# A helical minibinder against a bacterial phosphoglycerate mutase

The surface this 63-residue binder covers on bacterial phosphoglycerate mutase is mostly loop, bordered by short stretches of helix. It combines an extended strand with exposed backbone, a small hydrophobic patch and a rim of polar side chains. All structures and binding changes described here come from computational prediction, with no laboratory measurement.

Target sequence: MISLNQLQNSGNICIFIRHGEKNLDGYDLSSEGKKQSLEFAEKLYLLNKEINVFSSPEQRCIETATIINNRVNGESSNISLSSALGKPGIQVKNEIEYAKLTDTMRCRDIFSEWKRGKCCEAMHRPEIVKERVISFFEKTSFKNDGITLYISQSGTVACTGYALNLTDYKNVDHEWVDYLDGYIFKL

Starting binder: MTGKEAVKKILEKLKADIKNGKIKSPAKLYEVAISLLAEVGDKGVTAKQYQKALDDAKKVFEQ

Predicted structure:
Amino acid sequence: MISLNQLQNSGNICIFIRHGEKNLDGYDLSSEGKKQSLEFAEKLYLLNKEINVFSSPEQRCIETATIINNRVNGESSNISLSSALGKPGIQVKNEIEYAKLTDTMRCRDIFSEWKRGKCCEAMHRPEIVKERVISFFEKTSFKNDGITLYISQSGTVACTGYALNLTDYKNVDHEWVDYLDGYIFKL
Amino acid sequence: MTGKEAVKKILEKLKADIKNGKIKSPAKLYEVAISLLAEVGDKGVTAKQYQKALDDAKKVFEQ
């Protein structure tokens, strides 16, 4: 779970994280995933900032986002969906070719090959991912003080962080994007 | 096109695909719905609108 202790008190803050732990079916959160989501929501709530929530349309992402949004904004508040946050995800150039990769490879292995210059039929190169990510954040994030929270999948989080050259991310070969983990940045 | 209009299109297609046998399970429903949302694009669809459409489409399996 990403730490919120280093957040600055001003500006437009973006939090881009993976969903909570999923069940074996891959669609719903486990009871631990729900607990993780609520724990993050409590920490986020204590920051006492205006918060907007966006989610990938994957069920596990929607459930994570819903638990958090209900706690911080109340049940009547809306969550915007975006396919850019996953499946296909902003890094995906061709959905058919990307599906071939995900059918046979772990997301961490796809990410490693992509960094090495592979996967060009399925995925945008880092330079193009950067352009697409910046455009997406400019369109969706706050223009003033506030937190914009994005709930996504591990592959999209990893590619986004790499494309933005965010320096605090752990080595893929030793660790992968954990549940409720990812990046915090300012635009 | 509005988020409501986008979700209405998604729901109509999901119902048709269930009735014609292209969607045979809730798991397949999620996959097809995600693809349809991606085709429509970012139109301001909310999680509540989307989940309601999925719930309504699932009722076709039960009938």

In the starting model, Ala27, Tyr30, Ile34 and Leu37 of the binder's second helix lie across the target from Tyr27 to Leu81. The backbones of binder Val45 and Ala47 hydrogen-bond to those of target Leu81 and Ile79. From the third helix, binder Tyr50 rests on the target's Pro57, Ile62 and Leu81, while Lys48 and Gln51 add hydrogen bonds.

## D42I/Q51I

With D42I/Q51I, the binder is predicted to bind far more weakly than the starting design. Binder Gln51 originally hydrogen-bonds to target Gln59 and leans on Ile62, while Asp42, in the loop before the third helix, only grazes target Leu81 and Ser82. The variant cannot be placed reliably, so its contacts are unknown. Isoleucine has no polar group to replace the glutamine amide, which is a plausible cost, though either substitution could be responsible.

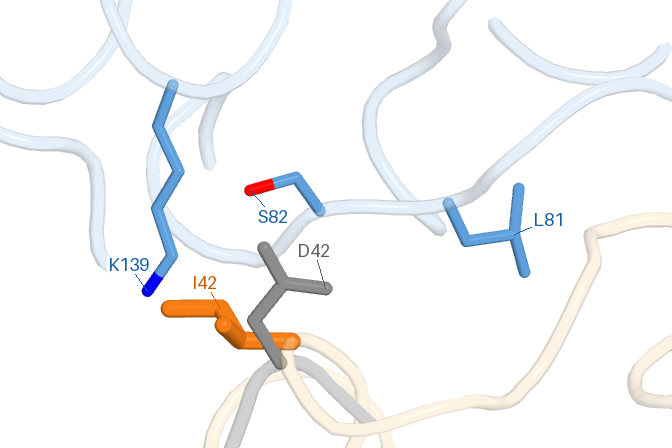
D42I overlaid on the earlier pose near target Leu81, Ser82 and Lys139, with the old side chain gray, the new one orange and target residues blue. The close-ups each come from a single predicted structure, whose polar contacts are dashed; the text counts only contacts that most of the models share.

## E31H/K48Y

The E31H/K48Y variant is much less likely to bind, by the model. Binder Glu31, on the second helix, has no persistent contact, but Lys48 donates a hydrogen bond to the backbone of target Glu75. A flexible lysine is well suited to reaching a loop carbonyl, and a rigid tyrosine may be unable to follow. With no dependable pose for the variant, that remains an inference.

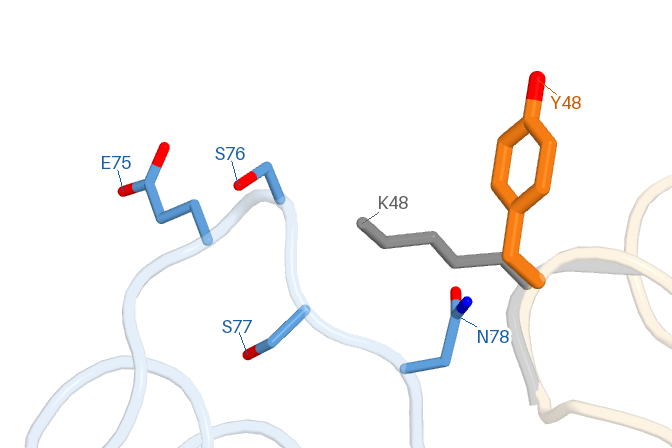
K48Y beside target Glu75, Ser76, Ser77 and Asn78.

## V45N/L54G

Predicted binding also falls sharply for V45N/L54G, and no convincing complex emerges. Binder Val45 pairs its backbone with target Leu81, and Leu54 just brushes target Gln59. Asparagine retains the necessary backbone atoms but favors extended conformations less than valine does, while glycine tends to destabilize a helix. The pair may therefore disturb the shape that presents the binder's loop and third helix.

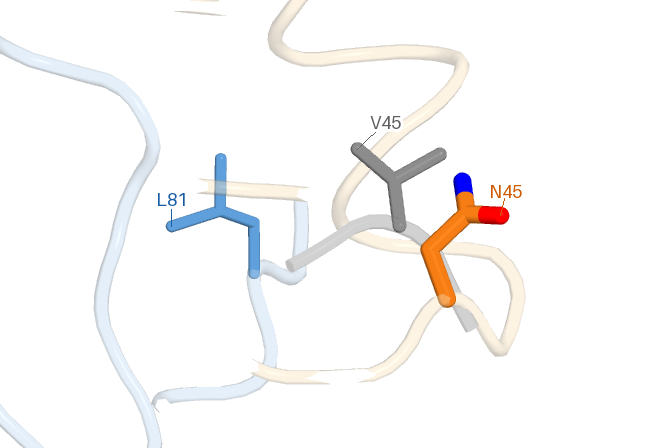
V45N overlaid on the earlier pose, next to target Leu81.

## L29I/K43N

L29I/K43N is predicted to bind more tightly and becomes the best design so far, so both substitutions carry forward. Neither binder position, 29 in the second helix or 43 in the loop, holds a steady contact with the target before or after. The contacts do not explain the gain, although an indirect effect on helix packing or loop conformation is possible.

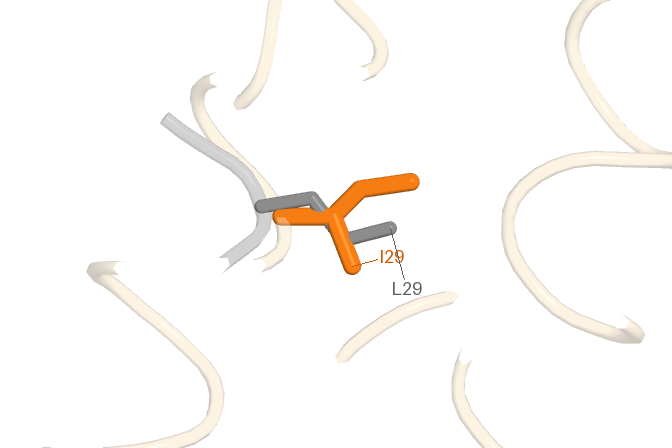
L29I, with no target residue close enough to be drawn.

## Y50W/Q51L

The model makes Y50W/Q51L far less likely to bind than the best design so far. Binder Tyr50 spans target Pro57, Ile62 and Leu81, and Gln51 beside it bonds to target Gln59. The variant has no trustworthy pose. Tryptophan may be too large for the tyrosine's site, and leucine, like isoleucine earlier, cannot make the glutamine's hydrogen bond.

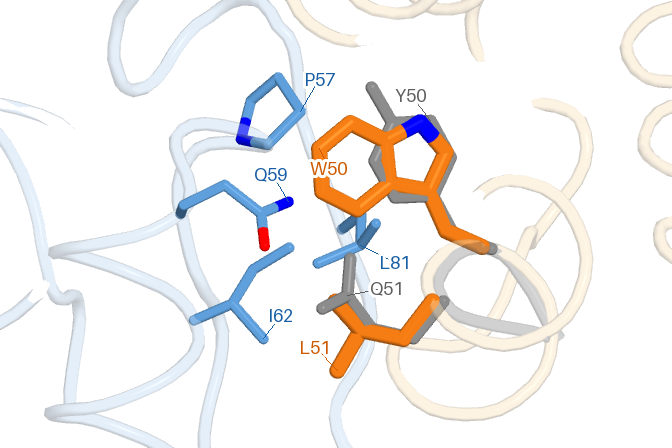
Y50W and Q51L overlaid on the earlier pose, with target Pro57, Gln59, Ile62 and Leu81.

## I34A/F61L

For I34A/F61L, the prediction is tighter binding, and this variant takes over as the best design so far. Binder Ile34 touches target Pro57, Glu58 and Lys87, whereas alanine keeps Pro57 and Lys87 and gives up Glu58. A smaller, helix-favoring residue may let the second helix settle more comfortably against this partly charged surface. Position 61, near the end of the third helix, has no lasting target contact with either side chain, but it could share the credit. All four accepted substitutions carry forward.

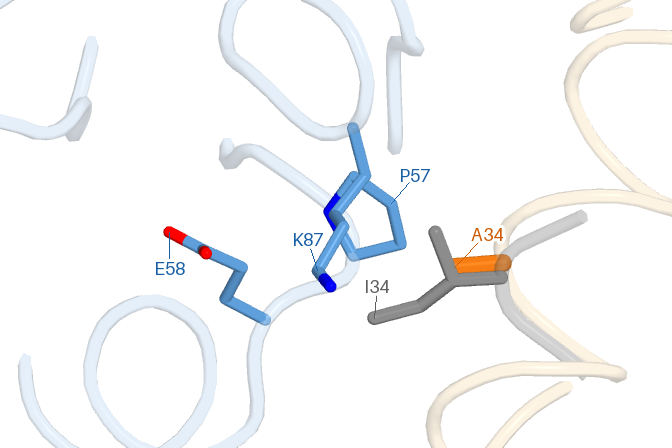
I34A against target Pro57, Glu58 and Lys87.

## A47L/K48Q

A47L/K48Q is predicted to bind much more weakly. Like the alanine it replaces, binder Leu47 keeps the backbone bond to target Ile79 and touches Ile79 and Leu81, and it also reaches Ile62. Binder Gln48 bonds to target Asn78 in place of the Glu75 backbone, and Asn43 picks up target Lys139.

Elsewhere, three binder–target contacts disappear: Tyr30 with Gln59, Tyr50 with Pro57, and a hydrogen bond that Asp42 makes to Ser82 in the best design so far. Such scattered losses suggest that the binder shifts, perhaps to accommodate the leucine.

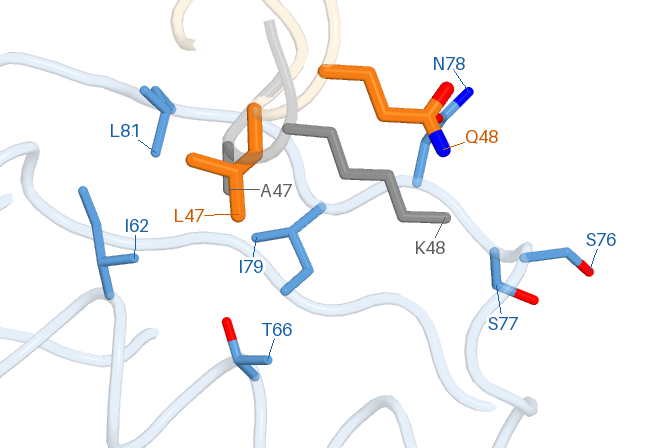
A47L and K48Q among target Ile62, Asn78, Ile79 and Leu81.

## K4E/N20A

Predicted binding is essentially unchanged by K4E/N20A, and the pair is not kept. Both positions belong to the binder's first helix, and neither engages the target consistently in either design. That fits the apparent indifference even to a charge reversal.

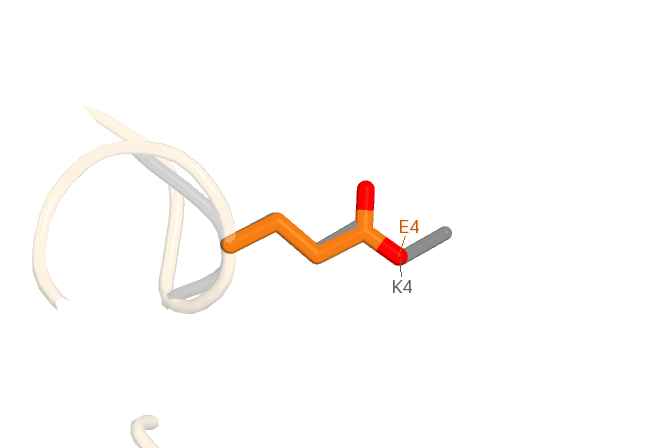
K4E, with no target residue within drawing distance.

## A27T/A47R

By the model, A27T/A47R is much less likely to bind. Binder Thr27 sits against target Tyr27, as alanine does. Binder Arg47 preserves the backbone bond and contact with target Ile79, but trades Leu81 for Ile62 and Thr66. Meanwhile, binder Gln51 loses both its hydrogen bond to target Gln59 and its contact with Ile62. A long, charged side chain in this hydrophobic spot probably displaces its neighbor one helical turn away.

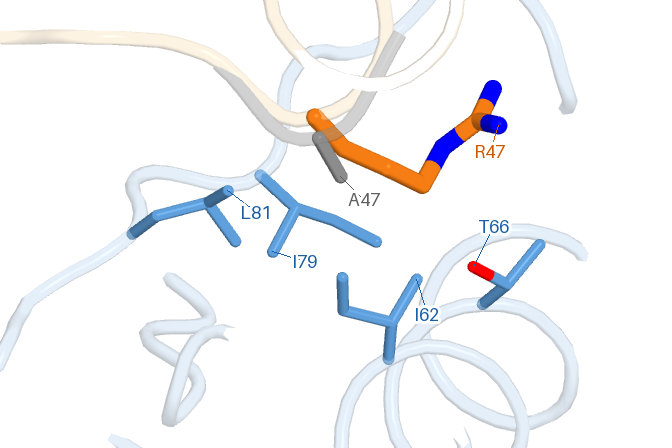
A47R with target Ile62, Thr66, Ile79 and Leu81.

## A38K/Y50G

A38K/Y50G brings a large drop in predicted binding, and the model finds no reliable placement. In the best design so far, the backbone of binder Ala38 hydrogen-bonds to target Ser83, a close approach that lysine could crowd. Glycine at position 50 removes the entire ring covering target Pro57, Ile62 and Leu81, and probably loosens the third helix too.

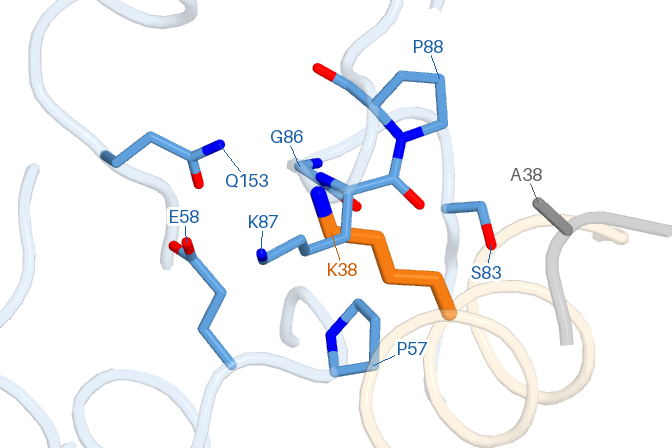
A38K overlaid on the earlier pose, near target Ser83, Lys87 and Pro88.

## V7T/Y50F

The V7T/Y50F variant is predicted to bind more weakly. Position 7, in the binder's first helix, makes no regular target contact with either residue. Binder Phe50 retains target Pro57 and Leu81 but loses the tyrosine's contact with Ile62. Binder Tyr30 leaves target Tyr27 and hydrogen-bonds to Glu58 and the Pro57 backbone, while binder Asp42 loses its packing against target Ser82 and its bond to the Ser83 backbone. The tyrosine hydroxyl may help set the binder's position, although the polar threonine could also disturb the fold.

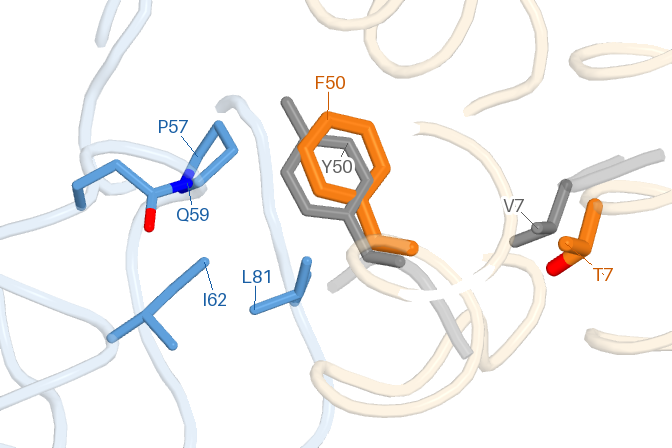
Y50F and V7T, with target Pro57, Gln59, Ile62 and Leu81.

## Y30A/A34L

Y30A/A34L lowers the modelled likelihood of binding. Binder Tyr30 bridges target Tyr27 and Gln59, but alanine makes only a glancing contact with Tyr27. Binder Leu34 keeps target Pro57 and Lys87 and restores the Glu58 contact seen with isoleucine. The added bulk does not appear to compensate for the missing ring, and may itself be unwelcome.

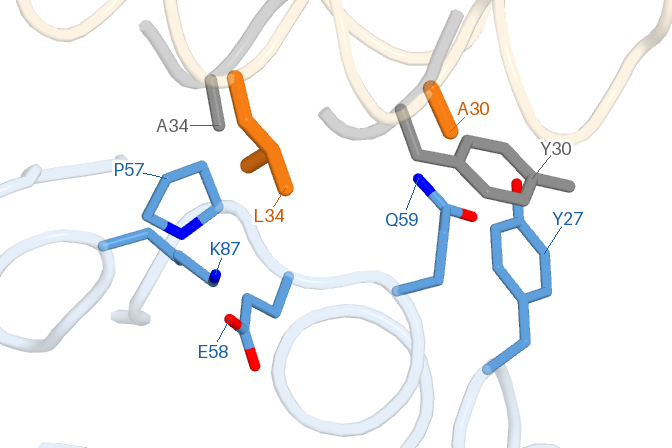
A34L and Y30A facing target Tyr27, Pro57, Glu58, Gln59 and Lys87.

## Y30V/A47I

Weaker binding is predicted for Y30V/A47I as well. Binder Val30 still touches target Tyr27 but no longer reaches Gln59. Binder Ile47 keeps the alanine's backbone bond and contacts and adds target Ile62, while binder Val45 gains packing against target Leu81. Once again, extra hydrophobic contact around position 47 comes with no net benefit, though the shortened side chain at 30 may account for the loss.

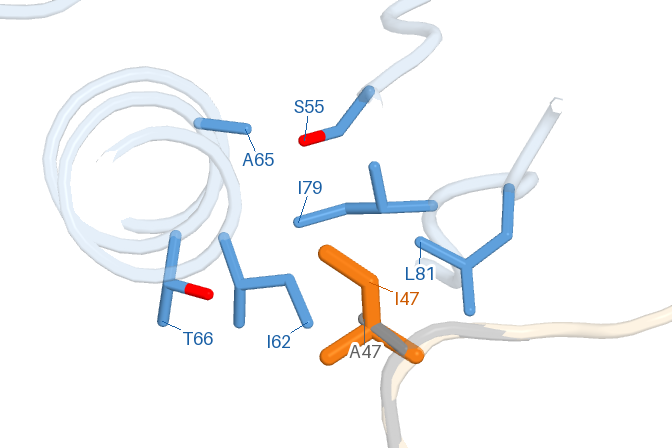
A47I surrounded by target Ile62, Ala65, Thr66, Ile79 and Leu81.

## A38N/D42R

With A38N/D42R, binding becomes far less likely, by the model. Binder Asn38 touches target Ser83 and Pro88 and hydrogen-bonds to Glu95, but the alanine's backbone bond to Ser83 is gone. Binder Asp42 nestles against target Ser82 and bonds to both that serine and the Ser83 backbone, whereas arginine makes no stable contact. A short carboxylate suits hydroxyl and backbone amide donors, and the long, positive arginine probably cannot take its place.

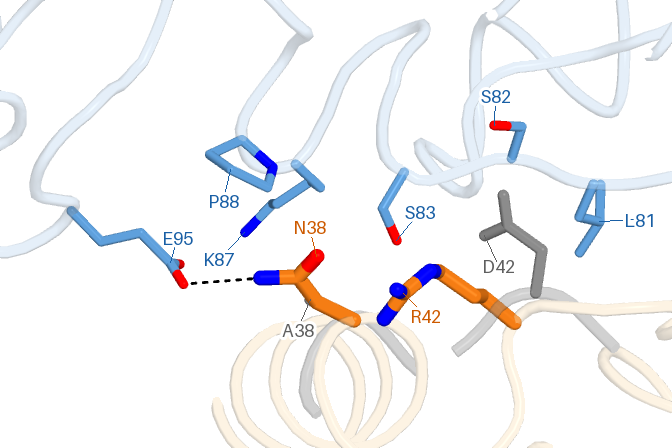
A38N and D42R near target Ser82, Ser83, Pro88 and Glu95.

## K8S/Y30K

K8S/Y30K is predicted to bind more weakly. Position 8, on the binder's first helix, has no sustained target contact as lysine or serine. Binder Lys30 reaches target Gln59 but loses Tyr27, the reverse of valine. Of the residues tried here, only tyrosine spans both, which may explain why all three variants replacing it fall behind.

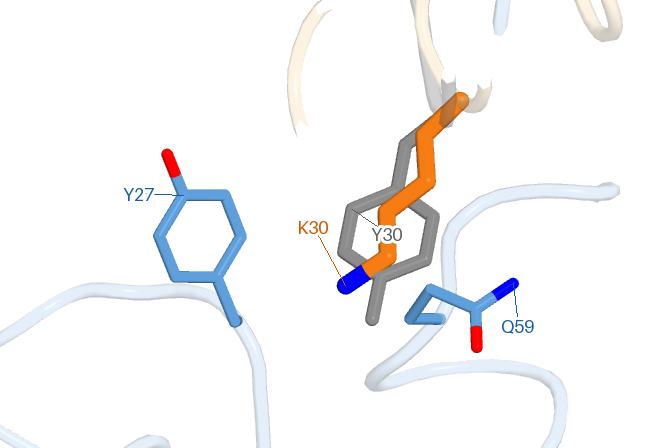
Y30K beside target Tyr27 and Gln59.

## The overall best design

The best design carries L29I/I34A/K43N/F61L. It is predicted to bind more tightly than the starting binder, and its interface is modelled with confidence.

Final sequence: MTGKEAVKKILEKLKADIKNGKIKSPAKIYEVAASLLAEVGDNGVTAKQYQKALDDAKKVLEQ

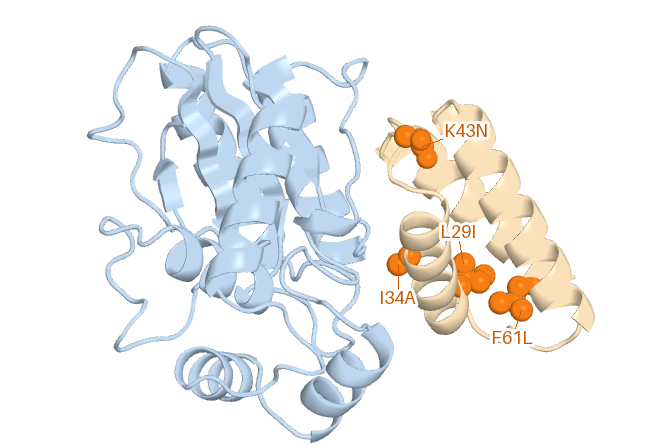
The final complex, with the target pale blue, the binder pale orange and side chains that differ from the start as orange spheres.

## What this target wants from a binder

Because the substitutions come in pairs, preferences at single positions are inferences. The predictions favor backbone pairing of binder Val45 and Ala47 with target Leu81 and Ile79, flanked by two tyrosines. Binder Tyr50 covers target Pro57, Ile62 and Leu81, and binder Tyr30 spans target Tyr27 and Gln59.

Around these, the model favors specific polar partners on the binder: Asp42 for target Ser82 and Ser83, Lys48 for the target's Glu75 backbone, and Gln51 for target Gln59. Alanine is favored at binder positions 34, 38 and 47, where the helices approach the target closely.

The predictions argue against enlarging those alanines, replacing either tyrosine, or exchanging the polar partners for hydrophobic residues. Several variants gain contacts and still lose predicted affinity, so a new contact is best judged by what it displaces.